Redesigning a nanobody against the bacterial UPF0235 protein KDB54_03025

Target sequence: MRVRLQPKASRNELKGWKEDPESGERILQARVTAPPVDGKANKALIALLAKEFKTPKSKIRIVQGETSRDKLVELAG

Starting nanobody: QLQLVESGGGLVQAGGSMRLSCAASRNDFIFDIGWHRQAPGKQRELVAKIELGGTYYADSVKGRFTISRDNTKNTVYLQMNSLKVEDTAVYYCAALDAVDGKLYWGQGTQVTVSS

The two are predicted to dock like this:
């Protein structure tokens, strides 16, 4: 799952999916209040995904883009 | 891969009711599941969907159509009331699989509303 993360936002929220016009991939737009330091924004993203997807955090991993706004997130089905 | 199978279509008189079903092969990580329709000679249009923030209805169906989801059966329903001839279309179930970021479509079911 591709995710575009905006840290230091006014609230934690999923803004829905945006299609990449070149690849056709759907990119989840996410916002967290946490700053992009010491993994805080990433931890907040995992918590937000777990809440909104109603799934345990253990099923959610950031596998690429740990220091980037553009992330690849693995979902263990 | 995610598989979607529609059922419940057919012929109905104007003013009648019909319920469409969409059975999904999986329930986890499925988003924006809903219904689109394509009338002859027209573009496919979104009718209703269950999205992260609630439900969406096209203006042409508000108050007449209701979308619902039964997670125990991996099934989404479209209850169509007060049907009109202009509701005649092929109805498609669609859903976003978050695992791969792709939209999946059913084969469609024909709904014909006769006057």
């Amino acid at each position: 799952m591709r995710v575009r993360l905006q840290p230091k936002a006014s609230r934690n929220e999923l803004k829905g999916w945006k299609e990449d016009p070149e690849s056709g991939e759907r990119i989840l737009q996410a916002r967290v209040t946490a700053p992009p330091v010491d993994g805080k924004a990433n931890k907040a993203l995992i918590a937000l995904l777990a809440k909104e997807f109603k799934t345990p955090k253990s099923k959610i991993r950031i596998v690429q883009g740990e220091t980037s706004r553009d992330k690849l997130v693995e979902l263990a089905g | 891969q995610l598989q979607l199978v529609e059922s419940g279509g057919g012929l109905v008189q104007a003013g009648g009711s019909m319920r469409l079903s969409c059975a999904a092969s999986r329930n986890d990580f499925i988003f924006d599941i809903g219904w689109h329709r394509q009338a002859p000679g027209k573009q496919r249009e979104l009718v209703a969907k269950i999205e992260l923030g609630g439900t969406y209805y096209a203006d042409s169906v508000k108050g007449r159509f209701t979308i619902s989801r039964d997670n125990t059966k991996n099934t989404v329903y479209l209850q169509m009331n007060s049907l009109k001839v202009e509701d005649t279309a092929v109805y498609y179930c669609a859903a976003l699989d978050a695992v791969d970021g792709k939209l999946y479509w059913g084969q469609g079911t024909q709904v014909t509303v006769s006057s």

The site is a largely hydrophobic patch on the target, where Leu14, Trp17, Arg26 and Leu75 lie in strands, Phe53 in a helix and Thr55 in a loop. From here on, residues belong to the nanobody unless marked as the target's.

All three binding loops take part at the start. In CDR1, Phe29 rests against target Phe53, Thr55 and Leu75, and Phe31 against target Trp17 and Phe53. In CDR2, Leu52 meets target Leu14. In CDR3, Leu96 and Ala98 cover target Trp17, while target Arg26 lies against Leu96 and shares a backbone hydrogen bond with Gly101.

Every structure, gain, loss and tie described here is computed, not measured. Each step makes replacements in the parent sequence, meaning the best design so far, and is compared with it.

1. Q: What does D28E+G53S+L103T do?
A: The modelled interface improves, and this becomes the parent sequence. In CDR1, Asp28 had no lasting partner, whereas Glu28 forms a salt bridge with target Lys59, plausibly through its longer reach. Ser53 in CDR2 stays unengaged, and Thr103 in CDR3 only grazes target Arg26, as leucine did. The unchanged Asp32 in CDR1 also gains a salt bridge to that arginine. No single replacement can take the credit.

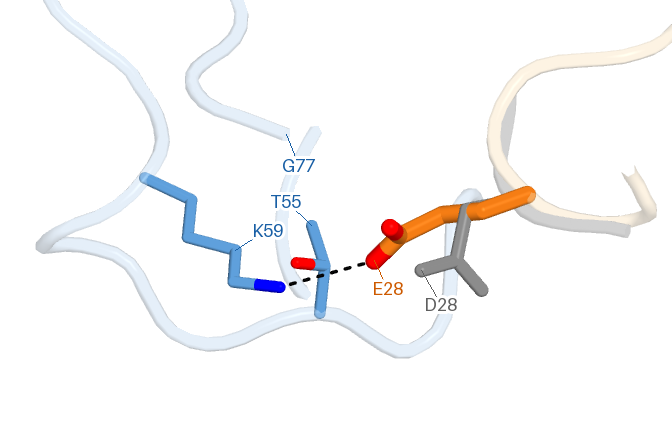
D28E, with the old side chain gray, the new one orange, and target Thr55, Lys59 and Gly77 blue. These views use one predicted model apiece and draw its polar contacts as dashes; the text goes by what most predictions agree on, which may be fewer bonds.

2. Q: How does F31W+D32G+T55I fare?
A: The modelled interface deteriorates sharply. Phe31 gives way to a larger ring, Asp32 loses the charge that paired with target Arg26, and Thr55 in CDR2 had no steady contact to lose. The variant cannot be placed reliably on the target, so there are no new contacts to explain the result.

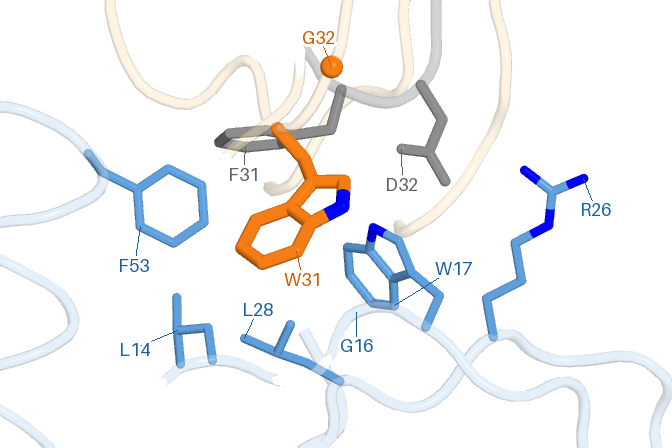
F31W+D32G near target Leu14, Trp17, Arg26 and Phe53.

3. Q: What follows from F29V+L96V+G101R?
A: A large deterioration follows, with no dependable binding geometry. The smaller valines may cover less of the hydrophobic surface that Phe29 and Leu96 occupied. Arginine at 101 might also repel target Arg26, whose backbone the glycine engaged.

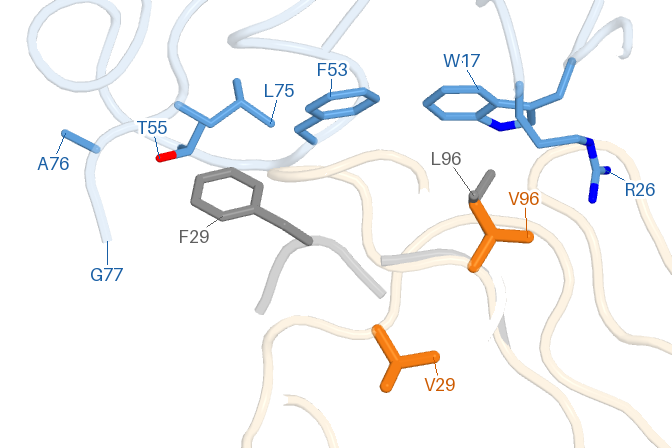
F29V+L96V laid onto the parent's pose, near target Trp17, Arg26, Phe53 and Leu75.

4. Q: What happens with E28N+L52I+G101A?
A: The modelled interface deteriorates. Neutral Asn28 loses the salt bridge to target Lys59 and merely brushes target Phe53. Ile52 contacts target Leu14 and Gly16, where leucine contacted target Leu14 and Trp17. Target Arg26 loses both its backbone hydrogen bond to position 101 and its salt bridge to Asp32. Together, these polar losses could explain the decline.

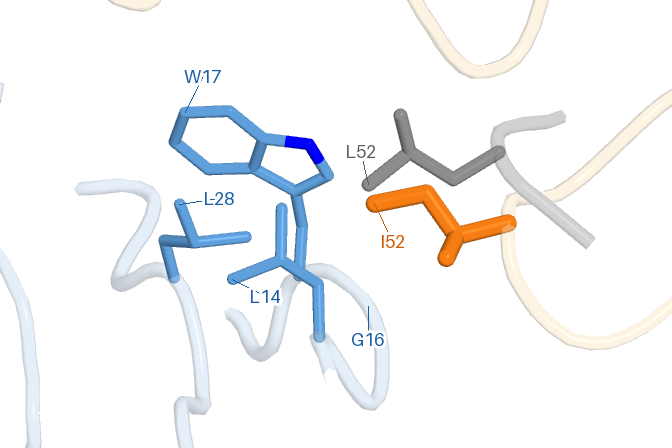
L52I beside target Leu14, Gly16, Trp17 and Leu28.

5. Q: Where does E28F+D32E+A98G lead?
A: It leads to a steep deterioration, and the nanobody's placement becomes uncertain. Phenylalanine cannot keep the salt bridge to target Lys59, and glutamate lengthens the acid facing target Arg26. Glycine removes the methyl group from a residue that lightly touched target Met1, Trp17 and Leu75.

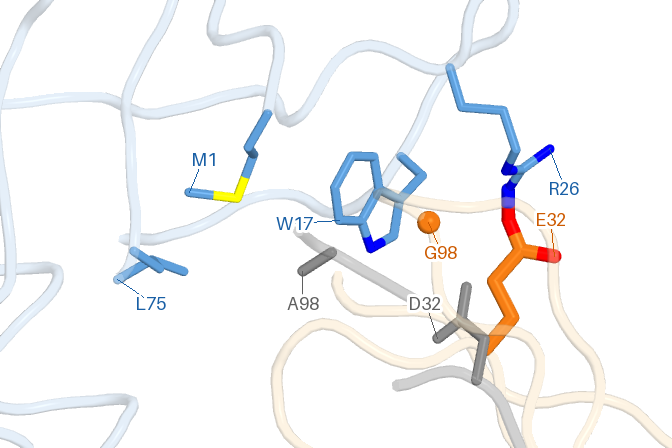
D32E+A98G with target Met1, Trp17, Arg26 and Leu75.

6. Q: What is the effect of F31Y+L52F+A98G?
A: Here the modelled interface deteriorates greatly, and no trustworthy complex emerges. All three original residues touched target Trp17, Ala98 only lightly. Adding a hydroxyl at 31 and a ring at 52 while loosening CDR3 may upset the fit around that tryptophan.

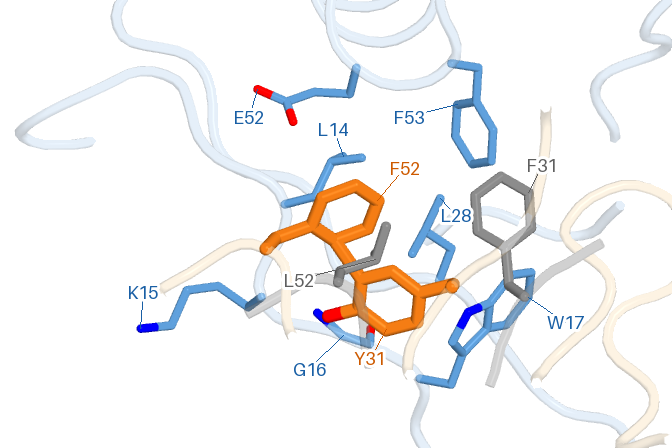
F31Y+L52F near target Leu14, Trp17, Glu52 and Phe53.

7. Q: How does D32M+L52Y+L96A compare with the parent sequence?
A: The deterioration is large, leaving the binding arrangement unresolved. Methionine cannot form the salt bridge of Asp32, and tyrosine adds bulk where Leu52 met target Leu14 and Trp17. Alanine is probably too short to replace Leu96 against target Trp17 and Arg26.

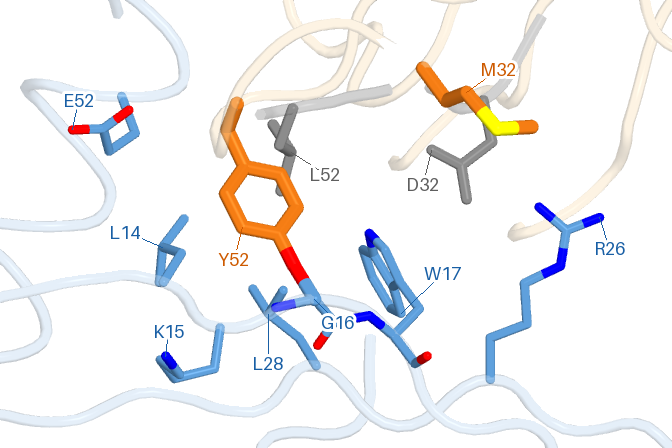
D32M+L52Y near target Leu14, Trp17 and Arg26.

8. Q: What comes of D32Y+A98M+D100K?
A: The modelled interface deteriorates severely. The acid paired with target Arg26 is gone, and small Ala98 becomes a long side chain. The charge also reverses at CDR3 position 100, which skimmed target Glu25. Lysine might suit that acidic neighbour, but without a reliable structure the idea cannot be checked.

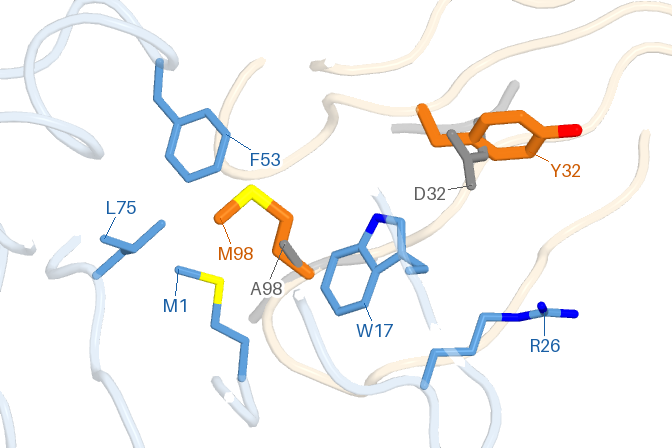
D32Y+A98M with target Met1, Trp17, Arg26 and Phe53.

9. Q: What does D32G+G54R+T55I bring?
A: The modelled interface holds about level, and the parent sequence stays. Target Arg26 loses its salt bridge to position 32 and its backbone bond to Gly101. In CDR2, Arg54 just reaches target Leu14 and Ile55 has no steady partner. Leu52 gains contact with target Glu52 and Phe53, and Ala98 with target Phe53. This packing may offset the polar losses, so the Asp32 bridge appears dispensable.

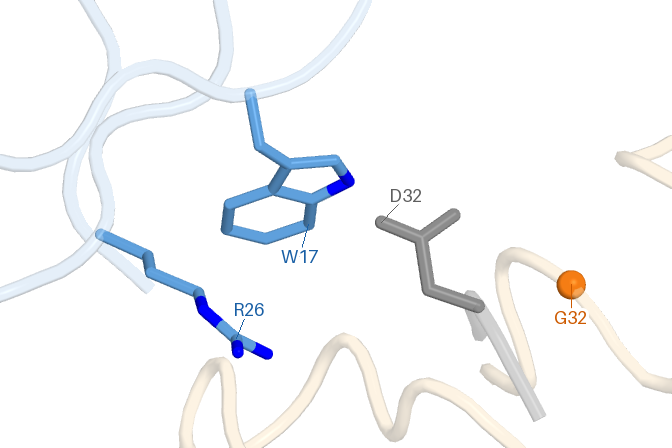
D32G beside target Trp17 and Arg26.

10. Q: How does D32A+V99L+G101Y turn out?
A: A major deterioration results, with no credible placement. Alanine drops the salt bridge, though step 9 tolerated that loss. The cause may therefore lie in CDR3, where leucine enlarges a residue that grazed target Met1 and Leu75, and tyrosine replaces a flexible glycine bonded to target Arg26.

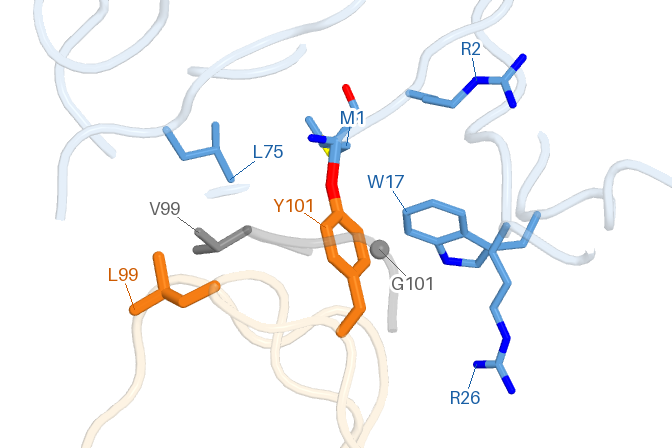
V99L+G101Y near target Met1, Trp17, Arg26 and Leu75.

11. Q: What about E28D+F31W+D32E?
A: The modelled interface deteriorates heavily. Both salt-bridging acids keep their charge but change length, while the ring against target Trp17 and Phe53 grows. The predicted geometry is too uncertain to show which change matters.

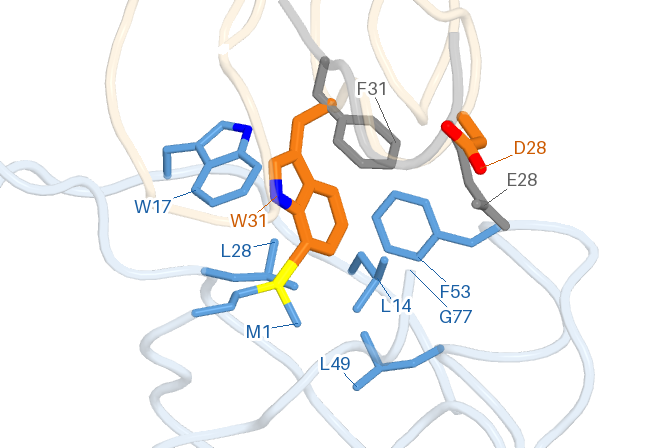
E28D+F31W near target Leu14, Trp17, Phe53 and Gly77.

12. Q: What results from E28D+D32E+T103L?
A: The modelled interface deteriorates drastically, with no settled arrangement. Positions 28 and 103 revert to their starting residues, and the shorter Asp28 may miss target Lys59. Glu32 also appears in steps 5 and 11, suggesting that a longer acid fits poorly near target Arg26, although it is never tested alone.

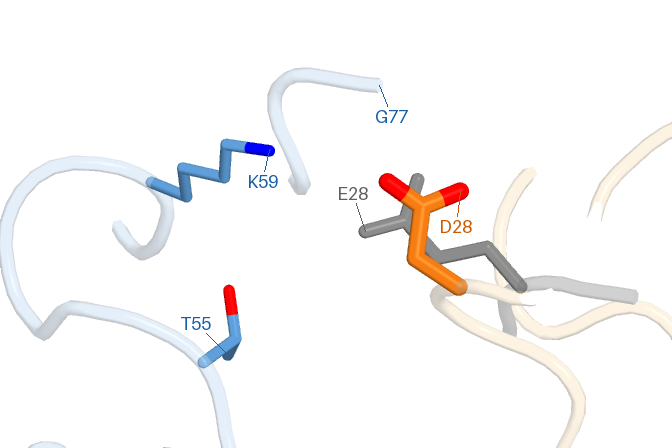
E28D beside target Thr55, Lys59 and Gly77.

13. Q: How does the design respond to E28T+D32V+V99I?
A: Its modelled interface deteriorates greatly, and its position on the target is unclear. Neither threonine nor valine can keep the salt bridges to target Lys59 and Arg26, and their branching near the backbone may reshape CDR1. Isoleucine adds bulk where Val99 brushed target Met1 and Leu75.

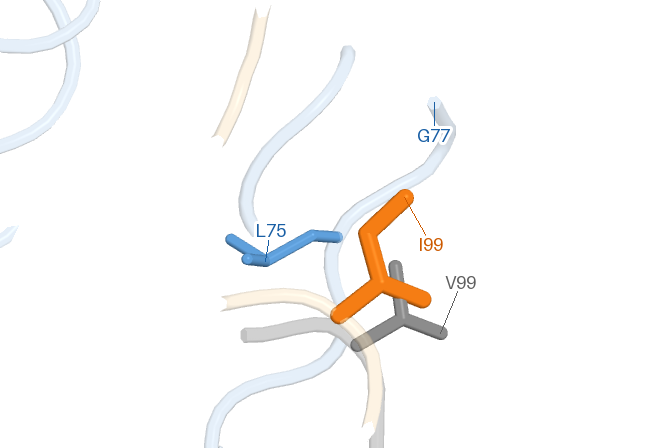
V99I beside target Leu75 and Gly77.

14. Q: What happens with F31W+D32G+G54R?
A: The modelled interface improves greatly, and this becomes the parent sequence. Where Phe31 met target Trp17 and Phe53, the broader Trp31 spreads over target Leu14, Gly16, Trp17 and Leu28. Leu52 shifts from target Leu14 to target Glu52 and Phe53, and Phe29 gains target Ile60. Gly32 and Arg54 make no steady contact, and target Arg26 loses its salt bridge and its backbone-to-backbone bond with Gly101. Wider hydrophobic packing probably helps, but context matters: step 2 also has Trp31 and Gly32, with T55I instead of G54R. The contacts do not explain that difference.

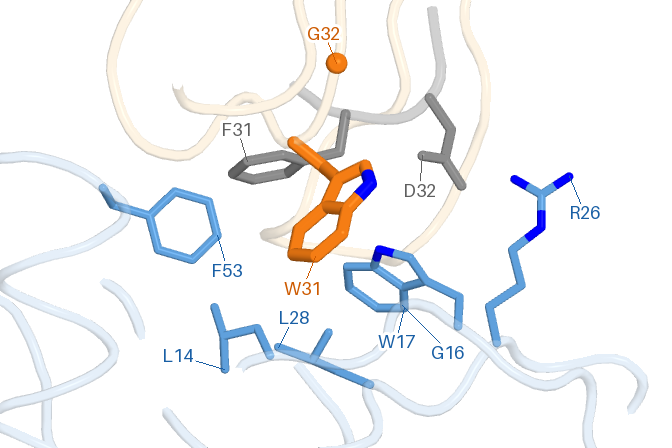
F31W+D32G among target Leu14, Gly16, Trp17, Arg26, Leu28 and Phe53.

15. Q: What does L52W+A98M+T103Y do?
A: The modelled interface deteriorates sharply. Trp52 keeps target Phe53 but trades target Glu52 for target Leu14, and Met98 adds target Met1. Tyr103 lies against target Arg26 without threonine's hydrogen bond. Although Gly101 regains its backbone-to-backbone bond, Phe29 loses target Phe53 and Ile60, and Trp31 loses target Leu14. The larger side chains seem to gain contacts at CDR1's expense.

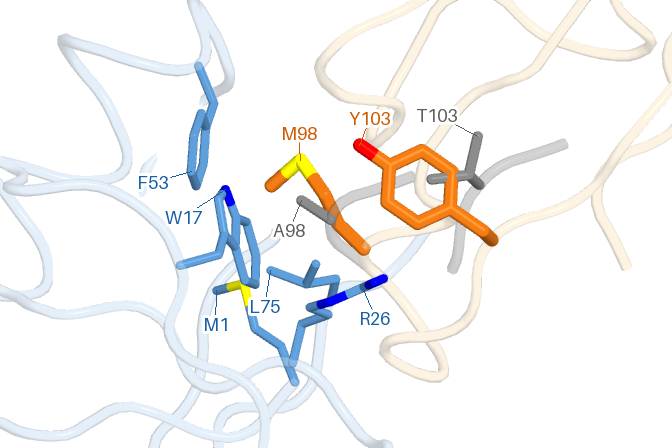
A98M+T103Y with target Met1, Trp17, Arg26 and Phe53.

16. Q: How does E28Y+I30L+L52I fare?
A: The step brings a large deterioration. Tyr28 exchanges the salt bridge to target Lys59 for packing against target Gly77 and a hydrogen bond to its backbone. Position 30 in CDR1 still only skims target Phe53, while Ile52 loses that ring and keeps target Glu52. The lost charge pair and reduced packing may both contribute.

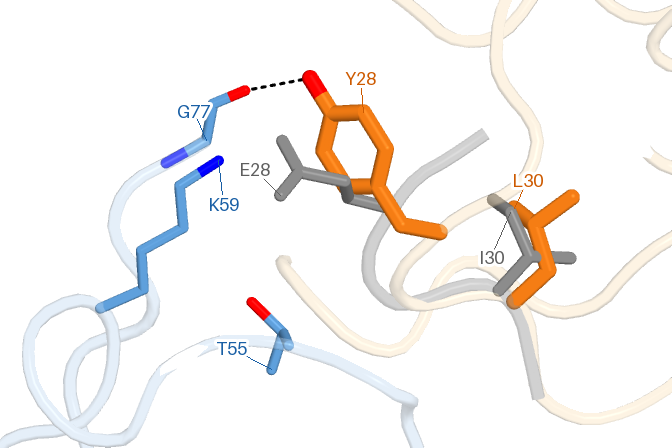
E28Y+I30L near target Thr55, Lys59 and Gly77.

The best design comes from step 14 and carries D28E+F31W+D32G+G53S+G54R+L103T. Its interface is confidently modelled and greatly improved over the start.

Final sequence: QLQLVESGGGLVQAGGSMRLSCAASRNEFIWGIGWHRQAPGKQRELVAKIELSRTYYADSVKGRFTISRDNTKNTVYLQMNSLKVEDTAVYYCAALDAVDGKTYWGQGTQVTVSS

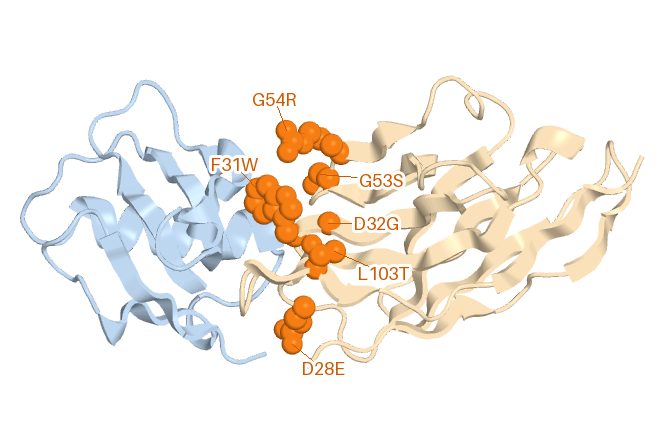
The final complex, with the target pale blue, the nanobody pale orange and side chains that differ from the start as orange spheres.

For this target, the predictions favor two aromatic residues in CDR1: Phe29 against target Phe53, Thr55, Ile60, Leu75 and Gly77, and Trp31 across the strand surface around target Trp17. Tryptophan is favored only in the variant that also has Gly32 and Arg54. Nearby, glutamate at 28 supplies the charge and reach for target Lys59.

Around these, the models prefer modest aliphatic side chains: Leu52 on the target's helix, Leu96 and Ala98 on target Trp17, and Val99 on target Leu75. Hydrogen bonds complete the interface, joining the backbones of Val99 and target Met1, and linking Thr103 and the backbone of Gly101 to target Arg26.

The predictions disfavor variants that replace Glu28, Leu52 or Gly101, shrink Phe29 or Leu96, resize Ala98, or put glutamate or a hydrophobic residue at 32. Each of these cautions comes from combined replacements, so none is established for a single position alone.